# Editing an antibody against an L-amino acid ligase C-terminal domain-containing protein

The target is an L-amino acid ligase C-terminal domain-containing protein from Chloroflexota.

Target sequence: MILRHAIGEEVQSVERDTYAAGVMMIPIPSAGMLKAVKGVEEAEAVPLITGVEITAQLHHLLVPLPEGASYLGFIFARGDTPEAVEEAIRQAHSRLHFEIRREIPVLSMR

Starting antibody Fv, numbered sequentially along each chain: VH: DVQLKQSGPGLVQPSQSLSITCTVSGFSLTSANMHWVRQSPGKGLEWLGVIYKRGSTDYNAAFISRLTISKDNSKSQVFFKMNSLQANDTGIYYCGRLDVSFNPHYWGQGTSVTVSS VL: DIQMTQTTSSLSASLGDRVTISCRASQDIKKFLNWYQQKPDGTVKLLIYYASSLYSGVPSRFSGSGSGTDYSLTISNLEQEDIATYFCQQNYSVSYTFGGGTKLEIK

The predicted pose of the binder on its target:
Amino acid sequence: MILRHAIGEEVQSVERDTYAAGVMMIPIPSAGMLKAVKGVEEAEAVPLITGVEITAQLHHLLVPLPEGASYLGFIFARGDTPEAVEEAIRQAHSRLHFEIRREIPVLSMR
Amino acid sequence: DVQLKQSGPGLVQPSQSLSITCTVSGFSLTSANMHWVRQSPGKGLEWLGVIYKRGSTDYNAAFISRLTISKDNSKSQVFFKMNSLQANDTGIYYCGRLDVSFNPHYWGQGTSVTVSS
Amino acid sequence: DIQMTQTTSSLSASLGDRVTISCRASQDIKKFLNWYQQKPDGTVKLLIYYASSLYSGVPSRFSGSGSGTDYSLTISNLEQEDIATYFCQQNYSVSYTFGGGTKLEIK
Repeated sequence: MILRHAIGEEVQSVERDTYAAGVMMIPIPSAGMLKAVKGVEEAEAVPLITGVEITAQLHHLLVPLPEGASYLGFIFARGDTPEAVEEAIRQAHSRLHFEIRREIPVLSMR
Repeated sequence: DVQLKQSGPGLVQPSQSLSITCTVSGFSLTSANMHWVRQSPGKGLEWLGVIYKRGSTDYNAAFISRLTISKDNSKSQVFFKMNSLQANDTGIYYCGRLDVSFNPHYWGQGTSVTVSS
Repeated sequence: DIQMTQTTSSLSASLGDRVTISCRASQDIKKFLNWYQQKPDGTVKLLIYYASSLYSGVPSRFSGSGSGTDYSLTISNLEQEDIATYFCQQNYSVSYTFGGGTKLEIK
């Protein structure tokens, strides 16, 4: 079973013989400089979550899709069904807070 | 082999502080969140708080003003300190590795706490 | 806080019986619900996580079901060792909460 992303978000899952697994590539919600990431440990504590990896670096410029080519990070989950995996990933994502500050015009950073 | 061993006094005077140490073996505190739960005659089981693998904490709102959870990763110890104990704080206090993101689930043996004058 | 309610505080049954213990949440908890067993000696063990998933090493006579606000633990073919108090617990919201417990006794 393959889950499809919402606007600005992408969740993918696959069903196996005994379990389902999934990943969200965490979308960048707005352009700006990443100042802080909060809630990672709270997100990791959501049931069925196997990992939360923040790949974006503090004090680096963020460029949303389609102009950019990167994500804030990844959320991984495993469970009995694709629906369980998707729900866990959404819950984990809801606990993450990215502090993004618009200090520099986007055109000057291209 | 995983063990969660709890220490601390069993009898506490009203208004005094309770300190419990949970010493873990068989895993690293840098890889696990550690929870505290109590069981009392009047309220049953209550979640008190958590210290996350990287050291941040969350607390039950009813206890946040008087509860501190901390740890020493190098000593494999989690510390529970609750101030201003009253009679309704009497109960059994547990530490635990209670997250089920495919990690083993363990409870400490419990620390029986009586608050009396 | 999400309130968890177990309306049956004690239950008597015979060996070999099937028993069902109910738990209700004050809001939709999206199946983020655990079941625990507390033996008379105070030992607490996880039985079921995510409403219906059996924890490693737990006998298959235990099962969980439910969604939304209403959840159940079923014990089939009741055995003497099942004398215990059973608690539900939500882990949907970080401020986790427990049901009041259902004490199971054998006639």

Every structure and outcome here is a computed prediction, with no laboratory measurement behind it.

## 1. What does heavy-chain Y52->P + F102->S do?

Predicted binding is sharply reduced. Y52, in CDR-H2, lies against the target's E41 and E42, while F102, in CDR-H3, rests on target L48, T50 and R78. Without these rings, the complex cannot be modelled reliably. Lost packing is a plausible cause, and proline may also distort its loop.

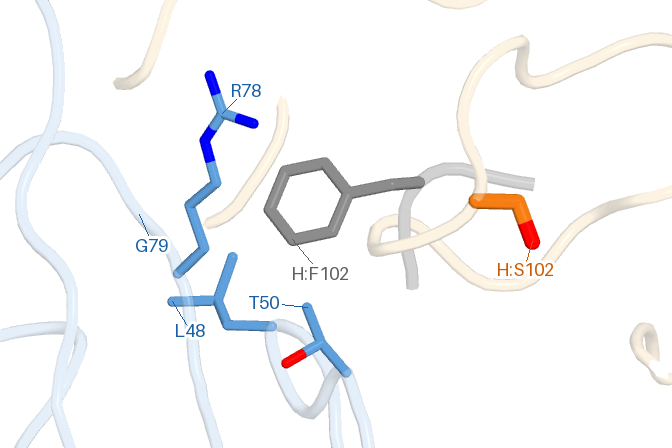
Heavy-chain F102->S beside target L48, T50, R78 and G79, with the old side chain gray, the new one orange and target residues blue. In every panel, a dashed line is a polar contact in that particular model; some don't hold up in repeat predictions, and the text doesn't count them.

## 2. How does heavy-chain S56->K + light-chain Y49->W fare?

This mutant ranks higher and becomes the running best. In CDR-H2, serine's hydrogen bond to target E41 gives way to a lysine that lies along E41 and forms a salt bridge with E42. In the light-chain framework, tryptophan keeps tyrosine's contact with target L48. Charge pairing and a broader ring could both contribute.

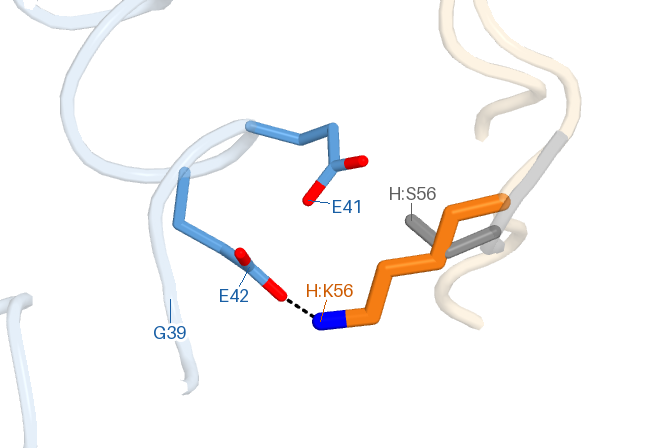
Heavy-chain S56->K with target G39, E41 and E42.

## 3. What happens with heavy-chain D99->L?

The edit is expected to hurt badly. Both side chains only graze target A45, so this CDR-H3 position's own contacts explain little. Elsewhere, heavy-chain R54 loses its salt bridge to target E41 and heavy-chain F102 leaves target T50, hinting that the aspartate supports the loop's shape.

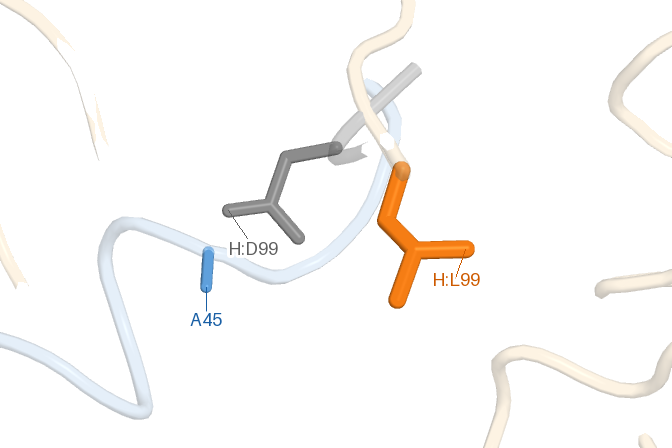
Heavy-chain D99->L with target A45.

## 4. Does heavy-chain V100->T + light-chain V94->T make a difference?

Predicted binding is essentially unchanged, and the running best stays. In CDR-H3, position 100 loses its faint touch on target P47. In CDR-L3, threonine meets target E42 and R95 just as the similarly shaped valine does.

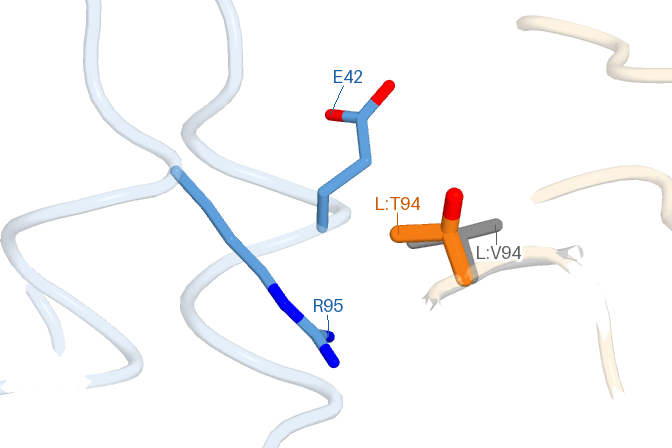
Light-chain V94->T with target E42 and R95.

## 5. Where does light-chain Y92->Q rank?

It ranks lower. This CDR-L3 tyrosine lies against target Q91, and its backbone hydrogen-bonds to target Q91 and R95. Glutamine keeps the packing and the R95 bond, but bonds to Q91 through its side chain instead. Neighbouring light-chain N91 and V94 lose their contacts with R95, so the loop may sit less well.

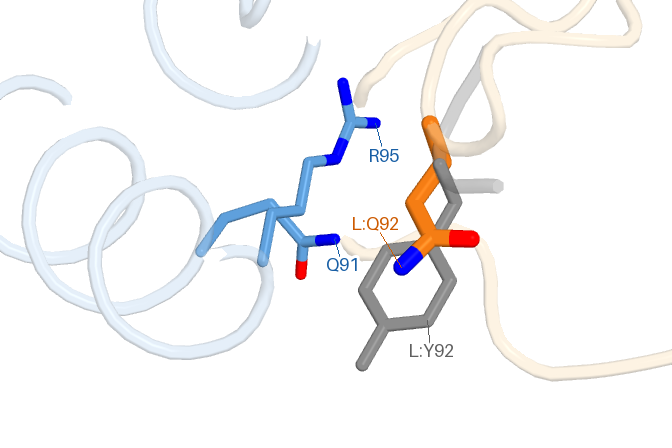
Light-chain Y92->Q with target Q91 and R95.

## 6. What about heavy-chain V100->T + light-chain Y92->Q?

Predicted binding is greatly reduced. T100 only brushes target P47 and L48, while Q92 keeps its backbone bond to target R95 but loses Q91 altogether. The drop exceeds that of Y92->Q alone, suggesting that the threonine, tolerated in mutant 4, carries a cost in this combination.

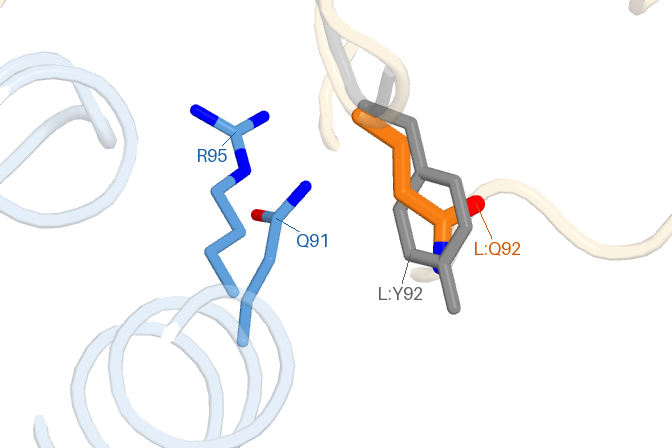
Light-chain Y92->Q with target Q91 and R95.

## 7. What comes of heavy-chain S101->G + light-chain N91->E?

The mutant ranks about level and is not kept. Glycine gives up serine's hydrogen bond from CDR-H3 to the backbone of target L48. In CDR-L3, glutamate retains the backbone bond to target R95 and reaches target P47, as does heavy-chain V100. The new packing may offset the lost bond.

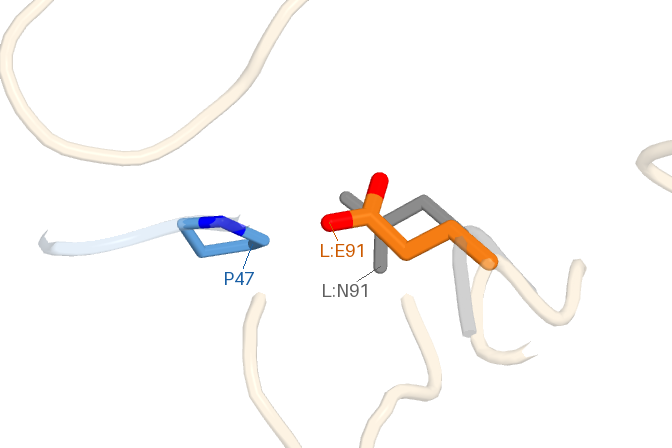
Light-chain N91->E with target P47.

## 8. How does heavy-chain N33->Y + light-chain F32->L turn out?

This pair is expected to hurt severely, and it yields no trustworthy model of the complex. N33, in CDR-H1, sits at the edge of target A45, whereas F32, in CDR-L1, spans target V46, P47, E87 and Q91. Tyrosine might crowd the first site, or leucine might underfill the second.

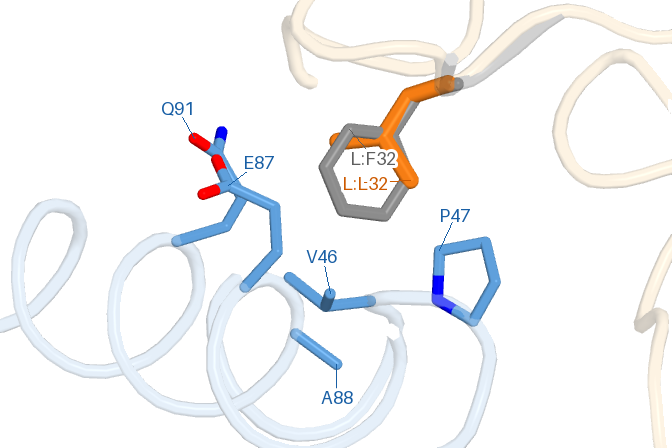
Light-chain F32->L with target V46, P47, E87, A88 and Q91.

## 9. What is the effect of heavy-chain Y52->F + R54->L?

Predicted binding is reduced. Phenylalanine preserves tyrosine's packing on target E41 and E42. Leucine lies against E41 and bonds to it through the backbone, but cannot replace arginine's salt bridges to target E41 and E44. Heavy-chain K53 picks up E44, yet the lost charge remains a likely cause, though the missing tyrosine hydroxyl could also matter.

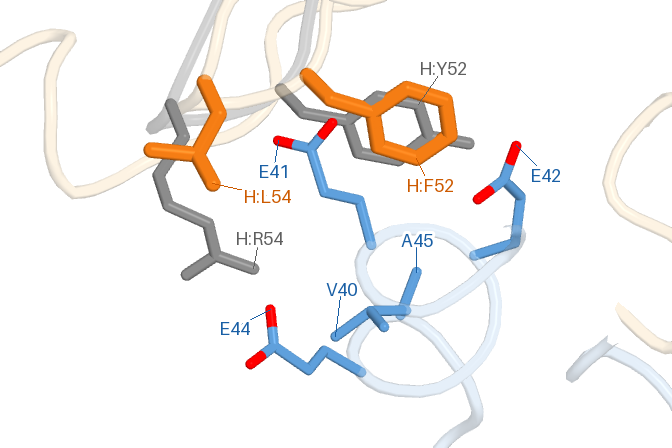
Heavy-chain Y52->F + R54->L with target V40, E41, E42, E44 and A45.

## 10. Where does heavy-chain K53->Y + D99->V land?

It ranks far lower, with no dependable binding geometry. In the running best, K53 in CDR-H2 has no lasting target contact and D99 merely skims target A45. Another hydrophobic replacement for D99 accompanies another steep fall, although K53->Y may share the responsibility.

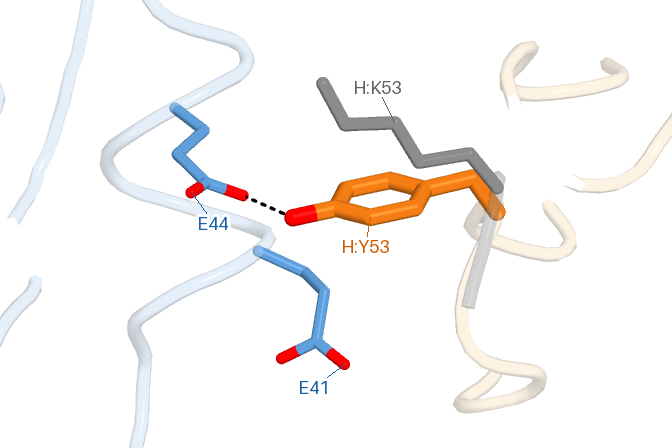
Heavy-chain K53->Y with target E41 and E44.

## 11. What does light-chain V94->W bring?

Predicted binding is improved, making this the running best. Valine touches target E42 and R95, while tryptophan touches only E42. The contacts alone do not explain the gain, but the large ring may cover the nonpolar stem of the glutamate more fully.

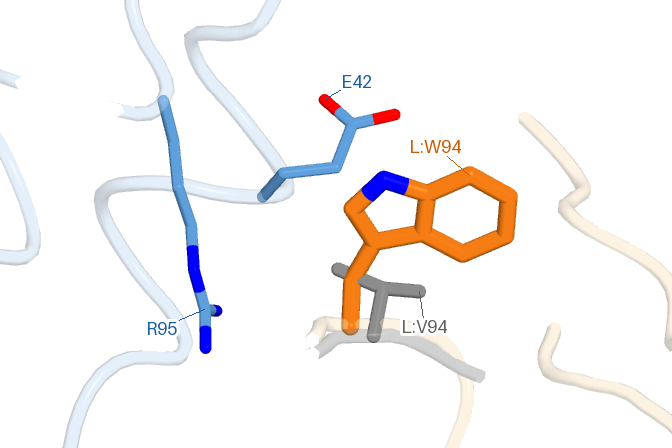
Light-chain V94->W with target E42 and R95.

## 12. How does heavy-chain S101->G + light-chain Y50->L compare?

The pair is expected to help and is carried forward as the running best. In CDR-L2, tyrosine's contact with target A84 is replaced by leucine's with P47 and L48, a nonpolar stretch of target loop well suited to it. Glycine again drops the hydrogen bond to L48, and heavy-chain V100 settles onto P47. Neither edit is tested alone, so the credit stays with the pair.

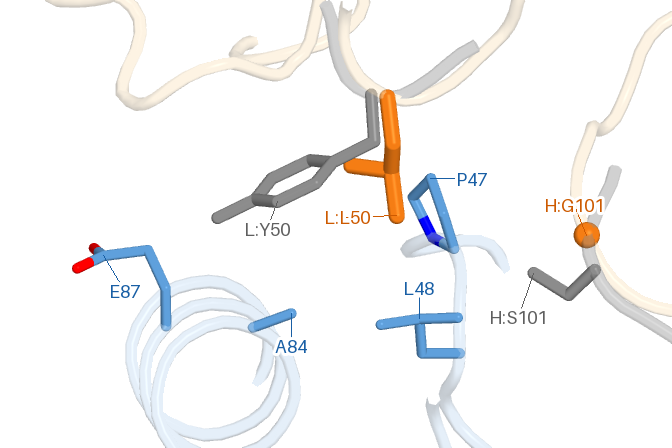
Light-chain Y50->L and heavy-chain S101->G with target P47, L48, A84 and E87.

## 13. Does light-chain N91->M change anything?

Predicted binding holds steady, and the edit is left behind. Methionine adds packing on target P47 and keeps the bond to target R95. That bond comes from the antibody's backbone, which may be why different side chains are tolerated here.

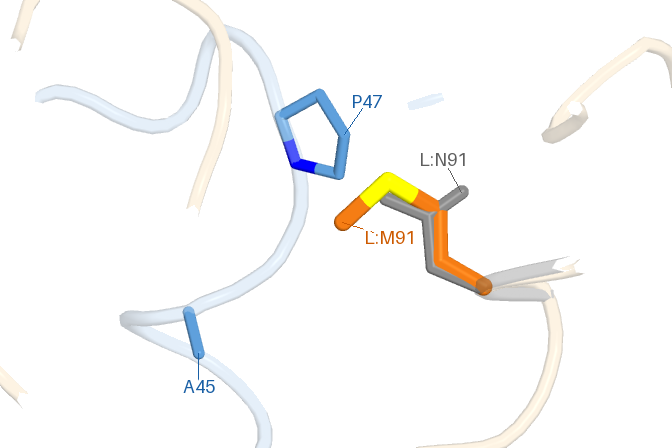
Light-chain N91->M with target A45 and P47.

## 14. What follows from light-chain Y92->D?

The ranking barely moves, so the running best stands. Aspartate loses the ring's packing on target Q91 but hydrogen-bonds to it, and the backbone bonds to Q91 and target R95 both survive. Glutamine, tried in an earlier design, lost the backbone bond to Q91, so backbone placement may matter more than the ring.

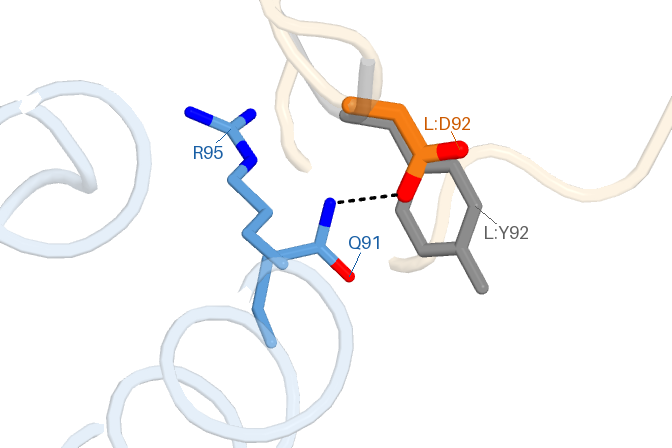
Light-chain Y92->D with target Q91 and R95.

## 15. How does light-chain K30->T + W94->Y perform?

This mutant ranks lower. In CDR-L1, threonine keeps lysine's contact with target E87 and adds a hydrogen bond, but removes a positive charge beside that acid. Tyrosine still meets target E42, with a smaller ring than tryptophan's. Either change could account for the decline.

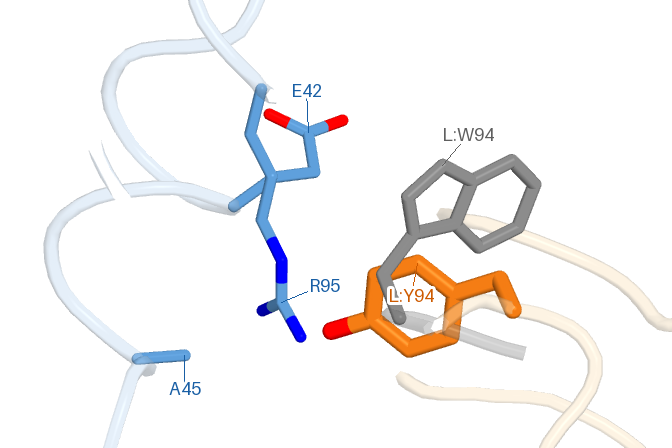
Light-chain W94->Y with target E42, A45 and R95.

## 16. What results from heavy-chain K56->I + light-chain N91->G?

Predicted binding is about the same, and neither edit is adopted. Isoleucine stays against target E41 but lacks the salt bridge to target E42, while glycine maintains the backbone bond to target R95. The bridge appears dispensable in this pairing, so lysine's packing may matter as much as its charge.

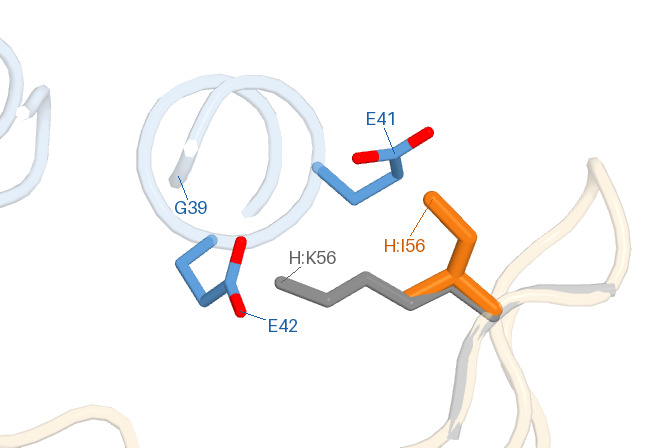
Heavy-chain K56->I with target G39, E41 and E42.

## What does this target want from a binder?

The best design overall is mutant 12, carrying heavy-chain S56->K + S101->G and light-chain Y49->W + Y50->L + V94->W. It ranks far above the start, and its interface is modelled with confidence.

Final sequence: VH: DVQLKQSGPGLVQPSQSLSITCTVSGFSLTSANMHWVRQSPGKGLEWLGVIYKRGKTDYNAAFISRLTISKDNSKSQVFFKMNSLQANDTGIYYCGRLDVGFNPHYWGQGTSVTVSS VL: DIQMTQTTSSLSASLGDRVTISCRASQDIKKFLNWYQQKPDGTVKLLIWLASSLYSGVPSRFSGSGSGTDYSLTISNLEQEDIATYFCQQNYSWSYTFGGGTKLEIK

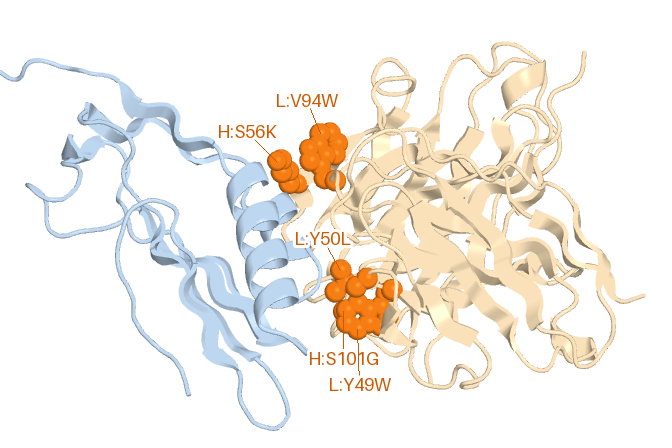
The final complex, with the target pale blue, the antibody pale orange and side chains that differ from the start as orange spheres.

Along the target's acidic helix at E41, E42 and E44, the predictions favor positive charge combined with packing: arginine at heavy-chain 54, a ring at heavy-chain 52, lysine or perhaps isoleucine at heavy-chain 56, and tryptophan at light-chain 94.

Around the target's V46, P47 and L48 loop, they favor nonpolar cover from heavy-chain V100 and F102 and light-chain F32, W49 and L50. Heavy-chain 101 can be as small as glycine.

At the helix bearing target E87, Q91 and R95, they favor keeping light-chain K30 and the backbone hydrogen bonds from light-chain 91 and 92. Position 91 accepts varied side chains, while 92 suits tyrosine or aspartate.

The predictions argue against a hydrophobic residue at heavy-chain 99 and against glutamine at light-chain 92. They also discourage replacing heavy-chain R54 or shrinking the rings at heavy-chain 52 and 102 and light-chain 32, though that evidence comes only from paired edits.